Target, a phage virion morphogenesis protein from Azospirillum (possibly one domain of it): MTGPGFTVSVTLADERVQATLGRLAAAAGDLTPAFDDIGGGLVTSTLRRFETERDPTGRPWRPLSINTIIGRIGSRAKTFTKKGDLRKPAARYVAALKILQHRGHLMGGIHHRASRDAVEVGSDRVYARIHQFGGQAGRGRKVTIPPRPFLGIDGDDEAMVLGILRGHLGRAIGGEA

Starting design, a 66-residue minibinder: MSLFERLAEYNEKKGVDEFIQKLSKSKRLVEIDLLDDGRIRIELDRKTKEEFIEFLKEIEKFLEEE

The predicted pose of the binder on its target:
């Protein structure tokens, strides 16, 4: 069967067997409930990465330090005034980084959408791409932002996907409501 | 033994759980894509669908042979 879903005709005489095989084929042809559960689990896993500040491989996101700012601007004298205040270029760099550190804004934008054949997980926030991949930001694209990945699939996520799919099909055989 | 009881026996020996576990070891159960904007897309692999159809046909054949 090669269509967008599939149908299996069962010709066995036993009506209970026909019904059981029919339920299993129907469950495999519409995986929306399983993908919805997978999406919810991936959203939870993704949100945890904001709380732990770790990428999908478990490595910590790069911390933002004063030495990194000085190195980016070029020198301490170009970064600070004689009083210790940030000079304007450094202040703009810090402000751009602080926008990306408002994790509540990004966390609230993480969603999933399931269908019969797939699920997608991602963010609808404008900052999500630069947070995930890094890049140039700020006026005139003068600020280089390191990647702080939060979207991805780890080994626990893969195990969850398998368990949910197995459970979905197993319930179809057991005749659950 | 009724056909329903034979189906339950088949499921216990080579059922959906064993089939899914076998496919998951091949790492072809789902297709996982990381899109350009960072979104994750997961979908059932096309060949996995085909193998599932063949699995159902094997069950039907098993039940019909006796």

The site combined an exposed strand, target Ala118 to Gly122, with a largely hydrophobic surface that included target Val17, Leu21, Leu24, Ile153 and Leu165. The binder's second strand paired with the target strand through backbone hydrogen bonds, while its three helices lay against the target's helices. Every structure and outcome here was computed, and none was measured.

Trial 1 made p.Leu7Ser in the binder's first helix, and predicted affinity was essentially unchanged. Leu7 had rested against target Val17, whereas the small, polar serine found no lasting partner. The binder shifted and formed other contacts, including a salt bridge from its Glu9 to target Arg16, which may have compensated. The starting design remained the baseline.

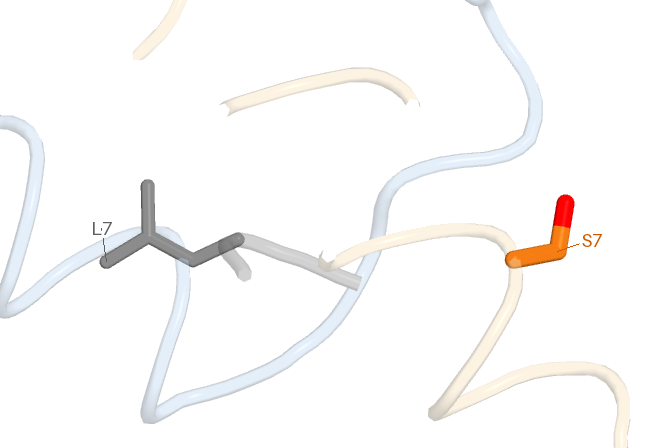
The p.Leu7Ser site, with the old binder overlaid on the new pose, the old side chain gray, the new one orange and no target residues (otherwise blue) near enough to draw. These views use one predicted model apiece and draw its polar contacts as dashes; the text goes by what most predictions agree on, which may be fewer bonds.

Trial 2, p.Phe4Val + p.Asp36Glu + p.Ile40Val, was level with the baseline by the score and was not kept. In a shifted pose, binder position 4 lost its backbone hydrogen bond to target Asp14, while Glu36 gained one to target Arg129. The shorter Val40 stayed paired with target Val121 but no longer reached target Leu151.

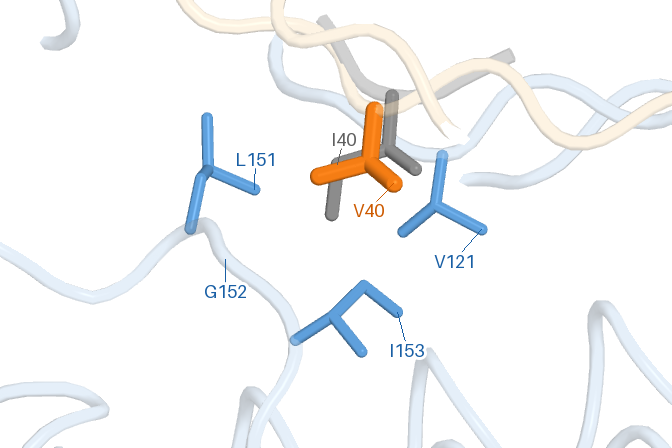
The p.Ile40Val mutation beside target Val121, Leu151, Gly152 and Ile153.

Trial 3 combined p.Ile40Asp + p.Arg41Tyr + p.Leu56Phe, and predicted affinity decreased sharply. No reliable complex emerged, so only the old contacts offered clues. Aspartate put a charge where binder Ile40 had met target Leu151 and Ile153, and tyrosine could not reproduce the salt bridge from binder Arg41 to target Glu120. Phenylalanine also added bulk near target Ala25.

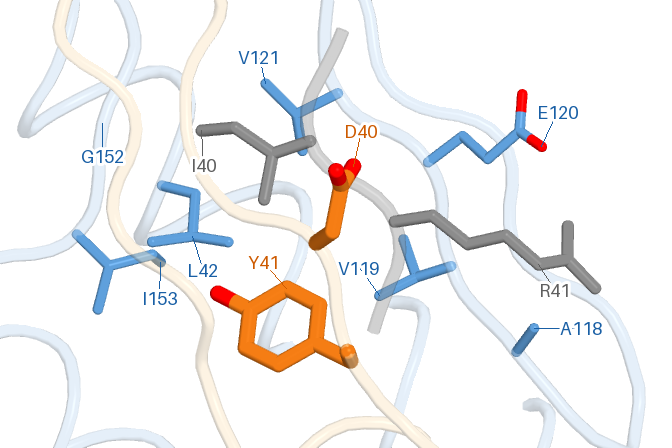
The p.Ile40Asp + p.Arg41Tyr variant overlaid on the earlier pose, near target Val119, Glu120, Val121 and Ile153.

Trial 4, p.Phe4Trp + p.Val16Pro + p.Ile40Tyr, was inferior by the score, and its placement was uncertain. Proline could have disturbed the binder's second helix, where Val16 had touched target Leu24 and Ile173. The larger rings at binder positions 4 and 40 may also have fitted poorly.

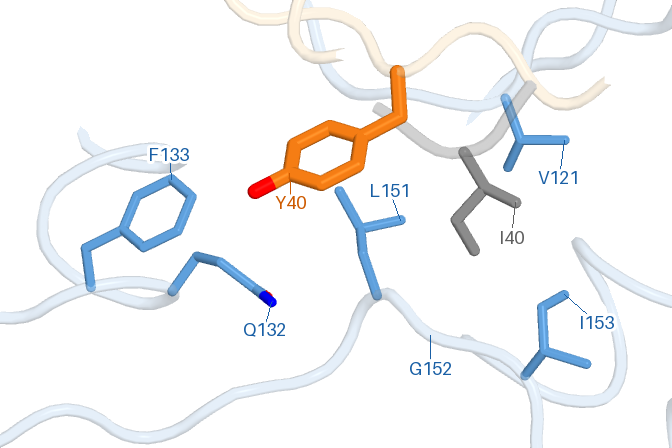
The p.Ile40Tyr mutation among target Val121, Phe133, Leu151 and Ile153.

With p.Ile20Lys + p.Ile40Val + p.Arg41Phe + p.Leu56Met in trial 5, predicted affinity decreased, again without a dependable pose. Binder Val40 had been tolerated in trial 2, so the other mutations were likelier causes. Lysine brought a positive charge to a position facing target Arg166 and Leu169, and phenylalanine removed the charge that paired with target Glu120.

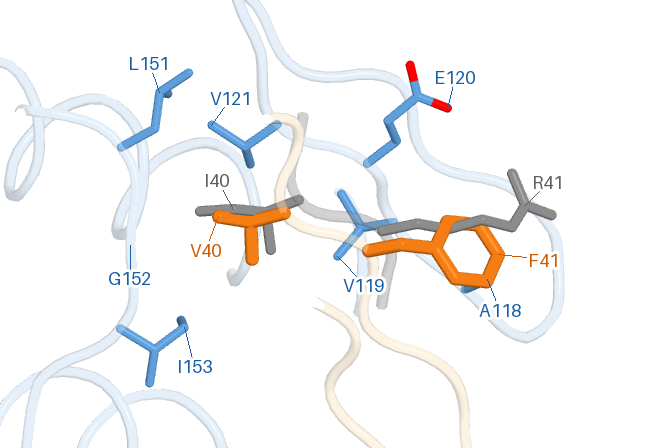
The p.Ile40Val and p.Arg41Phe mutations near target Glu120, Val121, Leu151 and Ile153.

Trial 6 introduced p.Phe4Met + p.Leu7Met + p.Arg39Tyr and left predicted affinity about where it was. Binder Arg39 had contacted only target Gly122, but tyrosine spread across target His111, Arg113 and Val121 to Ser123, hydrogen bonding to the histidine. Neither methionine held a contact, so losses in the first helix may have offset the broader packing. The baseline stood.

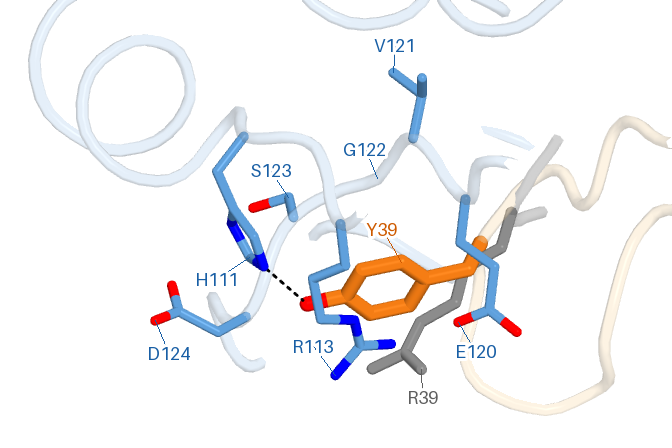
The p.Arg39Tyr mutation with target His111, Arg113 and Glu120 to Asp124.

Trial 7, p.Val16Phe + p.Leu29Met + p.Asp36His + p.Ile42Leu, proved inferior by the score and gave no trustworthy pose. Three mutations reshaped hydrophobic contacts, including those of binder Leu29 with target Leu162 and Leu165. Replacing Ile42 also removed a beta-branched residue, a type well suited to strands, where the binder paired with target Val119. No single cause could be identified.

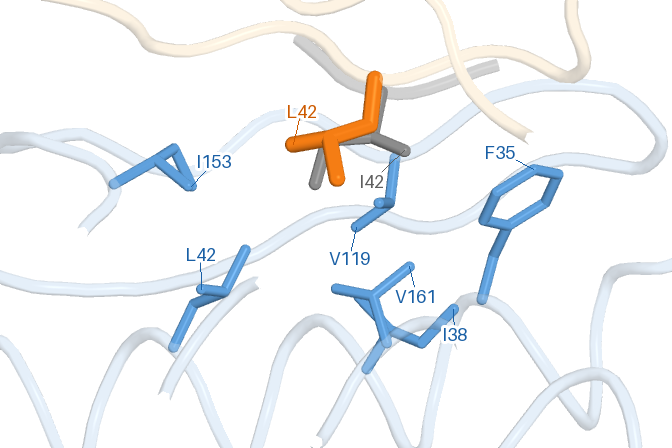
The p.Ile42Leu mutation among target Phe35, Ile38, Leu42, Val119, Ile153 and Val161.

In trial 8, p.Leu3Gln + p.Arg39Phe + p.Leu44Val + p.Ile53Lys increased predicted affinity greatly. Binder Phe39 covered target His111 and Glu120 to Asp124, plausibly because a flat ring could lie close over the side-chain-free Gly122. Val44 kept the contact with target Leu31, added Phe35 and extended the strand pairing to target Asp117.

Binder Lys53 hydrogen bonded to the backbone of target Gly5, where isoleucine had made no lasting contact. Gln3 only brushed target Asp14 and its neighbours, although leucine had packed there. The gain could not be assigned to one mutation, and all four entered the new baseline.

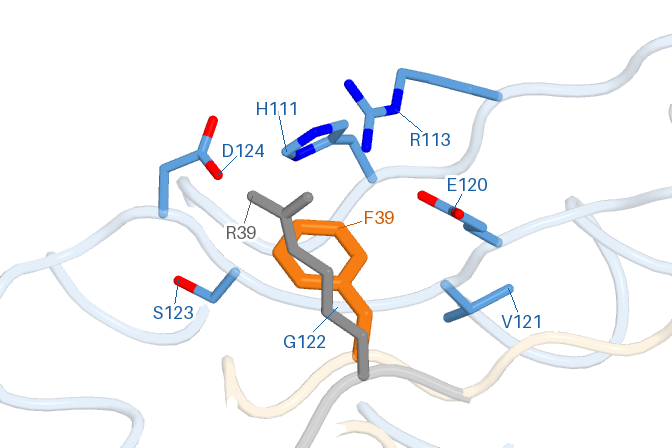
The p.Arg39Phe mutation with target His111, Arg113 and Glu120 to Asp124.

Trial 9 tested p.Gln21Glu alone, and predicted affinity decreased. Neither side chain at this second-helix position had a steady target partner. A contact between binder Val16 and target Gly170 disappeared, but the contacts did not really explain the result.

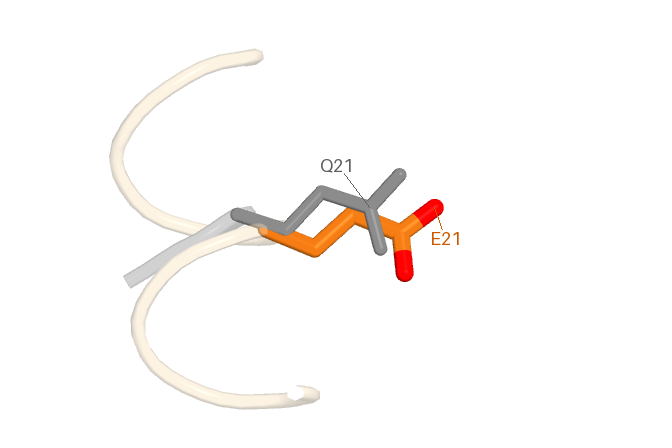
The p.Gln21Glu site, with no target residue near enough to draw.

Trial 10, p.Gln3Leu + p.Ile20Leu + p.Phe39Ile, was far inferior by the score, with no convincing pose. Isoleucine lacked the broad face that binder Phe39 had laid across the target strand. However, the restored Leu3, or the altered branching at position 20 beside target Leu162 and Arg166, could equally have been responsible.

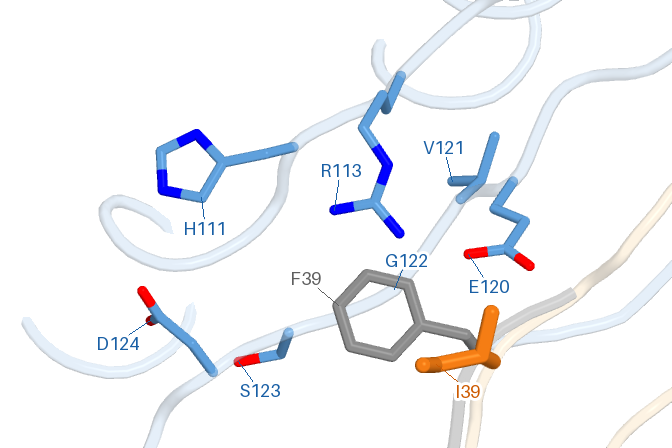
The p.Phe39Ile mutation near target His111, Arg113 and Glu120 to Asp124.

Trial 11, p.Phe4Tyr + p.Ile40Leu + p.Phe55Tyr, was superior by the score and became the baseline. Each new residue kept its predecessor's partners: Tyr4 lay against target Arg16 and Val17, Leu40 against target Leu151 to Ile153, and Tyr55 grazed target Leu24. A few contacts elsewhere were lost, so the gain had no evident structural explanation.

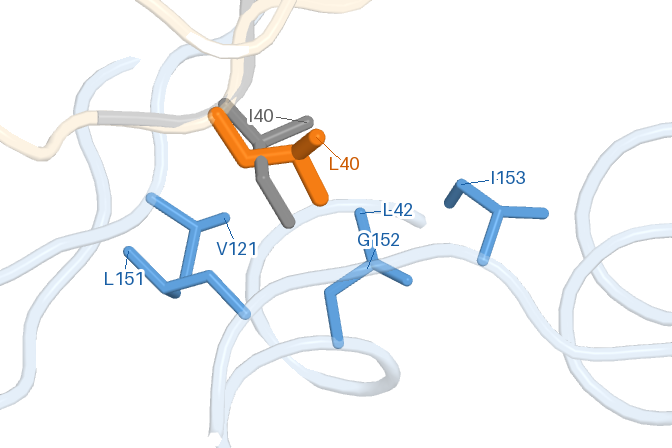
The p.Ile40Leu mutation beside target Leu42, Val121 and Leu151 to Ile153.

For trial 12, p.Val16Tyr + p.Ile42Leu + p.Glu60Tyr, predicted affinity decreased steeply. Binder Tyr16 met target Ile173 instead of Leu169, Leu42 added target Ile153 and Val161, and Tyr60 reached target Leu21. Despite this extra packing, binder Glu43 ended up near target Asp117, and repulsion between the two acids may have contributed.

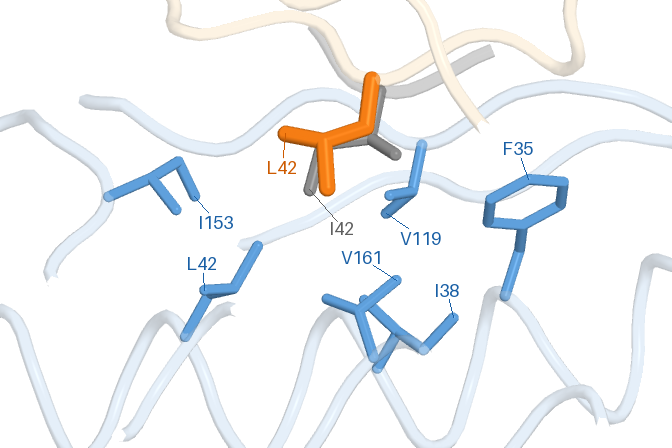
The binder's p.Ile42Leu mutation among target Phe35, Leu42, Val119, Ile153 and Val161.

Trial 13 made only p.Gln3Leu, which was markedly inferior by the score. Leucine packed against target Asp14 and Val17, which glutamine had merely skimmed, so closer contact did not mean a better design. A polar residue may have suited this spot beside an aspartate. The result suggested that Gln3 had contributed in trial 8, and that its loss alone might have accounted for trial 10.

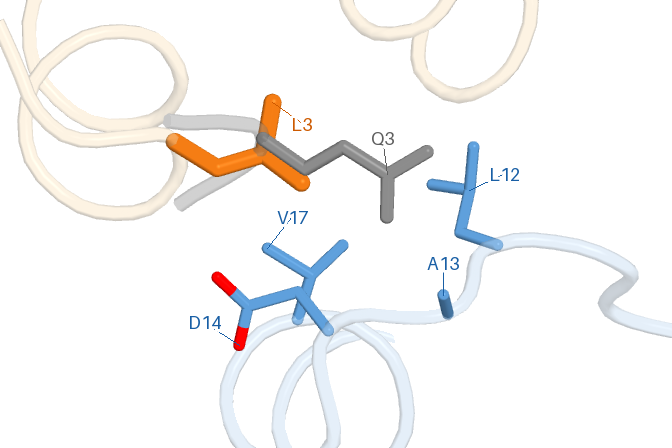
The p.Gln3Leu mutation near target Leu12, Ala13, Asp14 and Val17.

Trial 14 brought p.Ser24Asn + p.Leu29Val + p.Gly38Ala + p.Tyr55Met, with a large decrease in predicted affinity. Binder Asn24 made only glancing contact, Val29 traded target Leu165 for Leu162, and Met55 lost touch with the target. Ala38 added a methyl group against target Ala128 and Arg129. This may have displaced the binder's strand, since its Leu40 lost target Leu151.

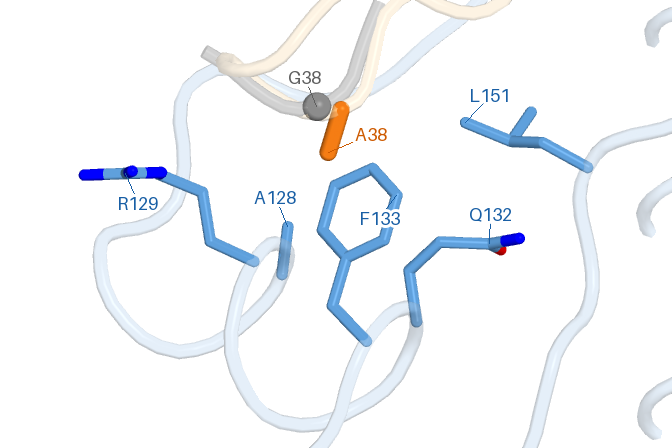
The p.Gly38Ala mutation near target Ala128, Arg129, Gln132, Phe133 and Leu151.

Trial 15, p.Tyr4Ile + p.Val16Ala + p.Asp36Phe + p.Glu64Asp, came out much inferior by the score. Binder Ile4 kept target Val17 but lost Arg16, the smaller Ala16 moved from target Leu169 to Ile173, and Asp64 lost a faint touch on target Leu12. Phe36 packed against target Arg129 and Phe133, but the backbone hydrogen bond to that arginine was gone. The added packing apparently did not repay these losses.

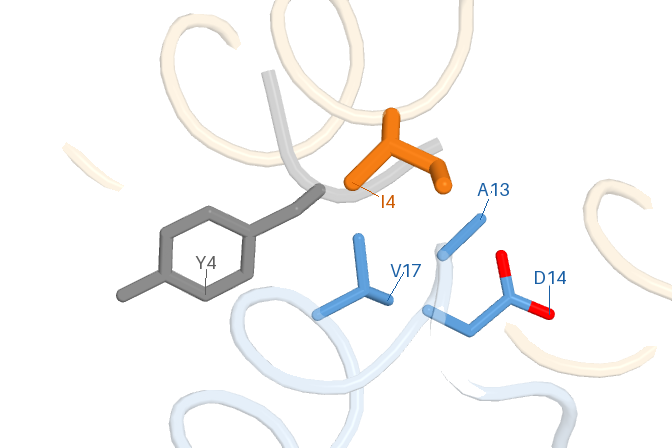
The p.Tyr4Ile site, with the old binder overlaid on the new pose, near target Ala13, Asp14 and Val17.

In trial 16, p.Leu56Ile increased predicted affinity and was kept. Isoleucine in the binder's third helix retained target Leu24 and Ala25 but gave up Phe6. Elsewhere, binder Ile42 gained target Ile153 and binder Lys49 gained target Leu31, suggesting that the different branching let the binder settle more snugly.

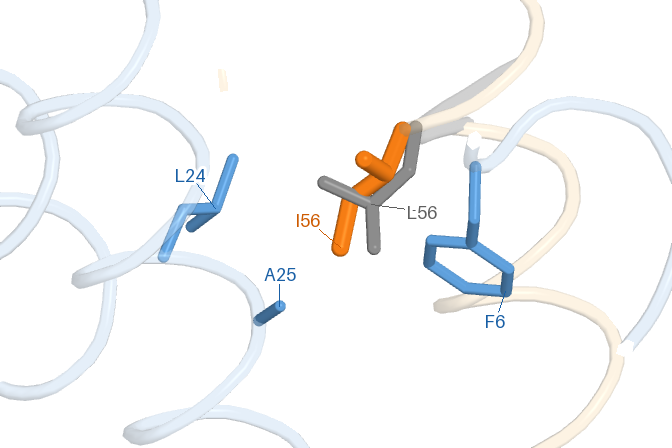
The p.Leu56Ile mutation beside target Phe6, Leu24 and Ala25.

The best design carried the mutations of trials 8, 11 and 16. It was far superior to the start by the score, and its interface was predicted with confidence.

Final design: MSQYERLAEYNEKKGVDEFIQKLSKSKRLVEIDLLDDGFLRIEVDRKTKEEFKEYIKEIEKFLEEE

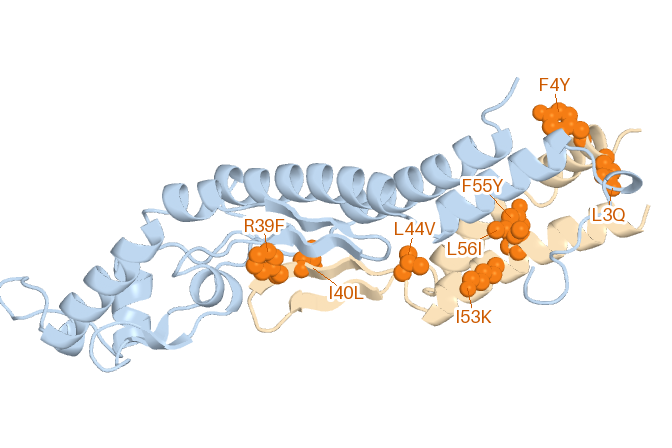
The final complex, with the target pale blue, the binder pale orange and side chains that differ from the start as orange spheres.

For this target, the predictions favored a binder strand paired with target Asp117, Val119 and Val121. Along it, the preferred binder residues were an aromatic at 39 over target Gly122, aliphatic Leu40, Ile42 and Val44 facing the hydrophobic surface, and Arg41 opposite target Glu120. Much of this evidence came from combined mutations.

Around the strand, the best model used binder Tyr4 on target Arg16 and Val17, and medium-sized aliphatic residues at 16, 20, 29, 56 and 59 against the target's helices. Binder Asp17 and Lys49 formed salt bridges to target Arg166 and Asp117, respectively. Single mutations specifically supported glutamine over leucine at binder position 3, glutamine over glutamate at 21, and isoleucine over leucine at 56.

The predictions also argued against a charge or large ring at binder position 40, losing Arg41, putting leucine at 42, and replacing Val16 or Gly38, though none of these was tested alone.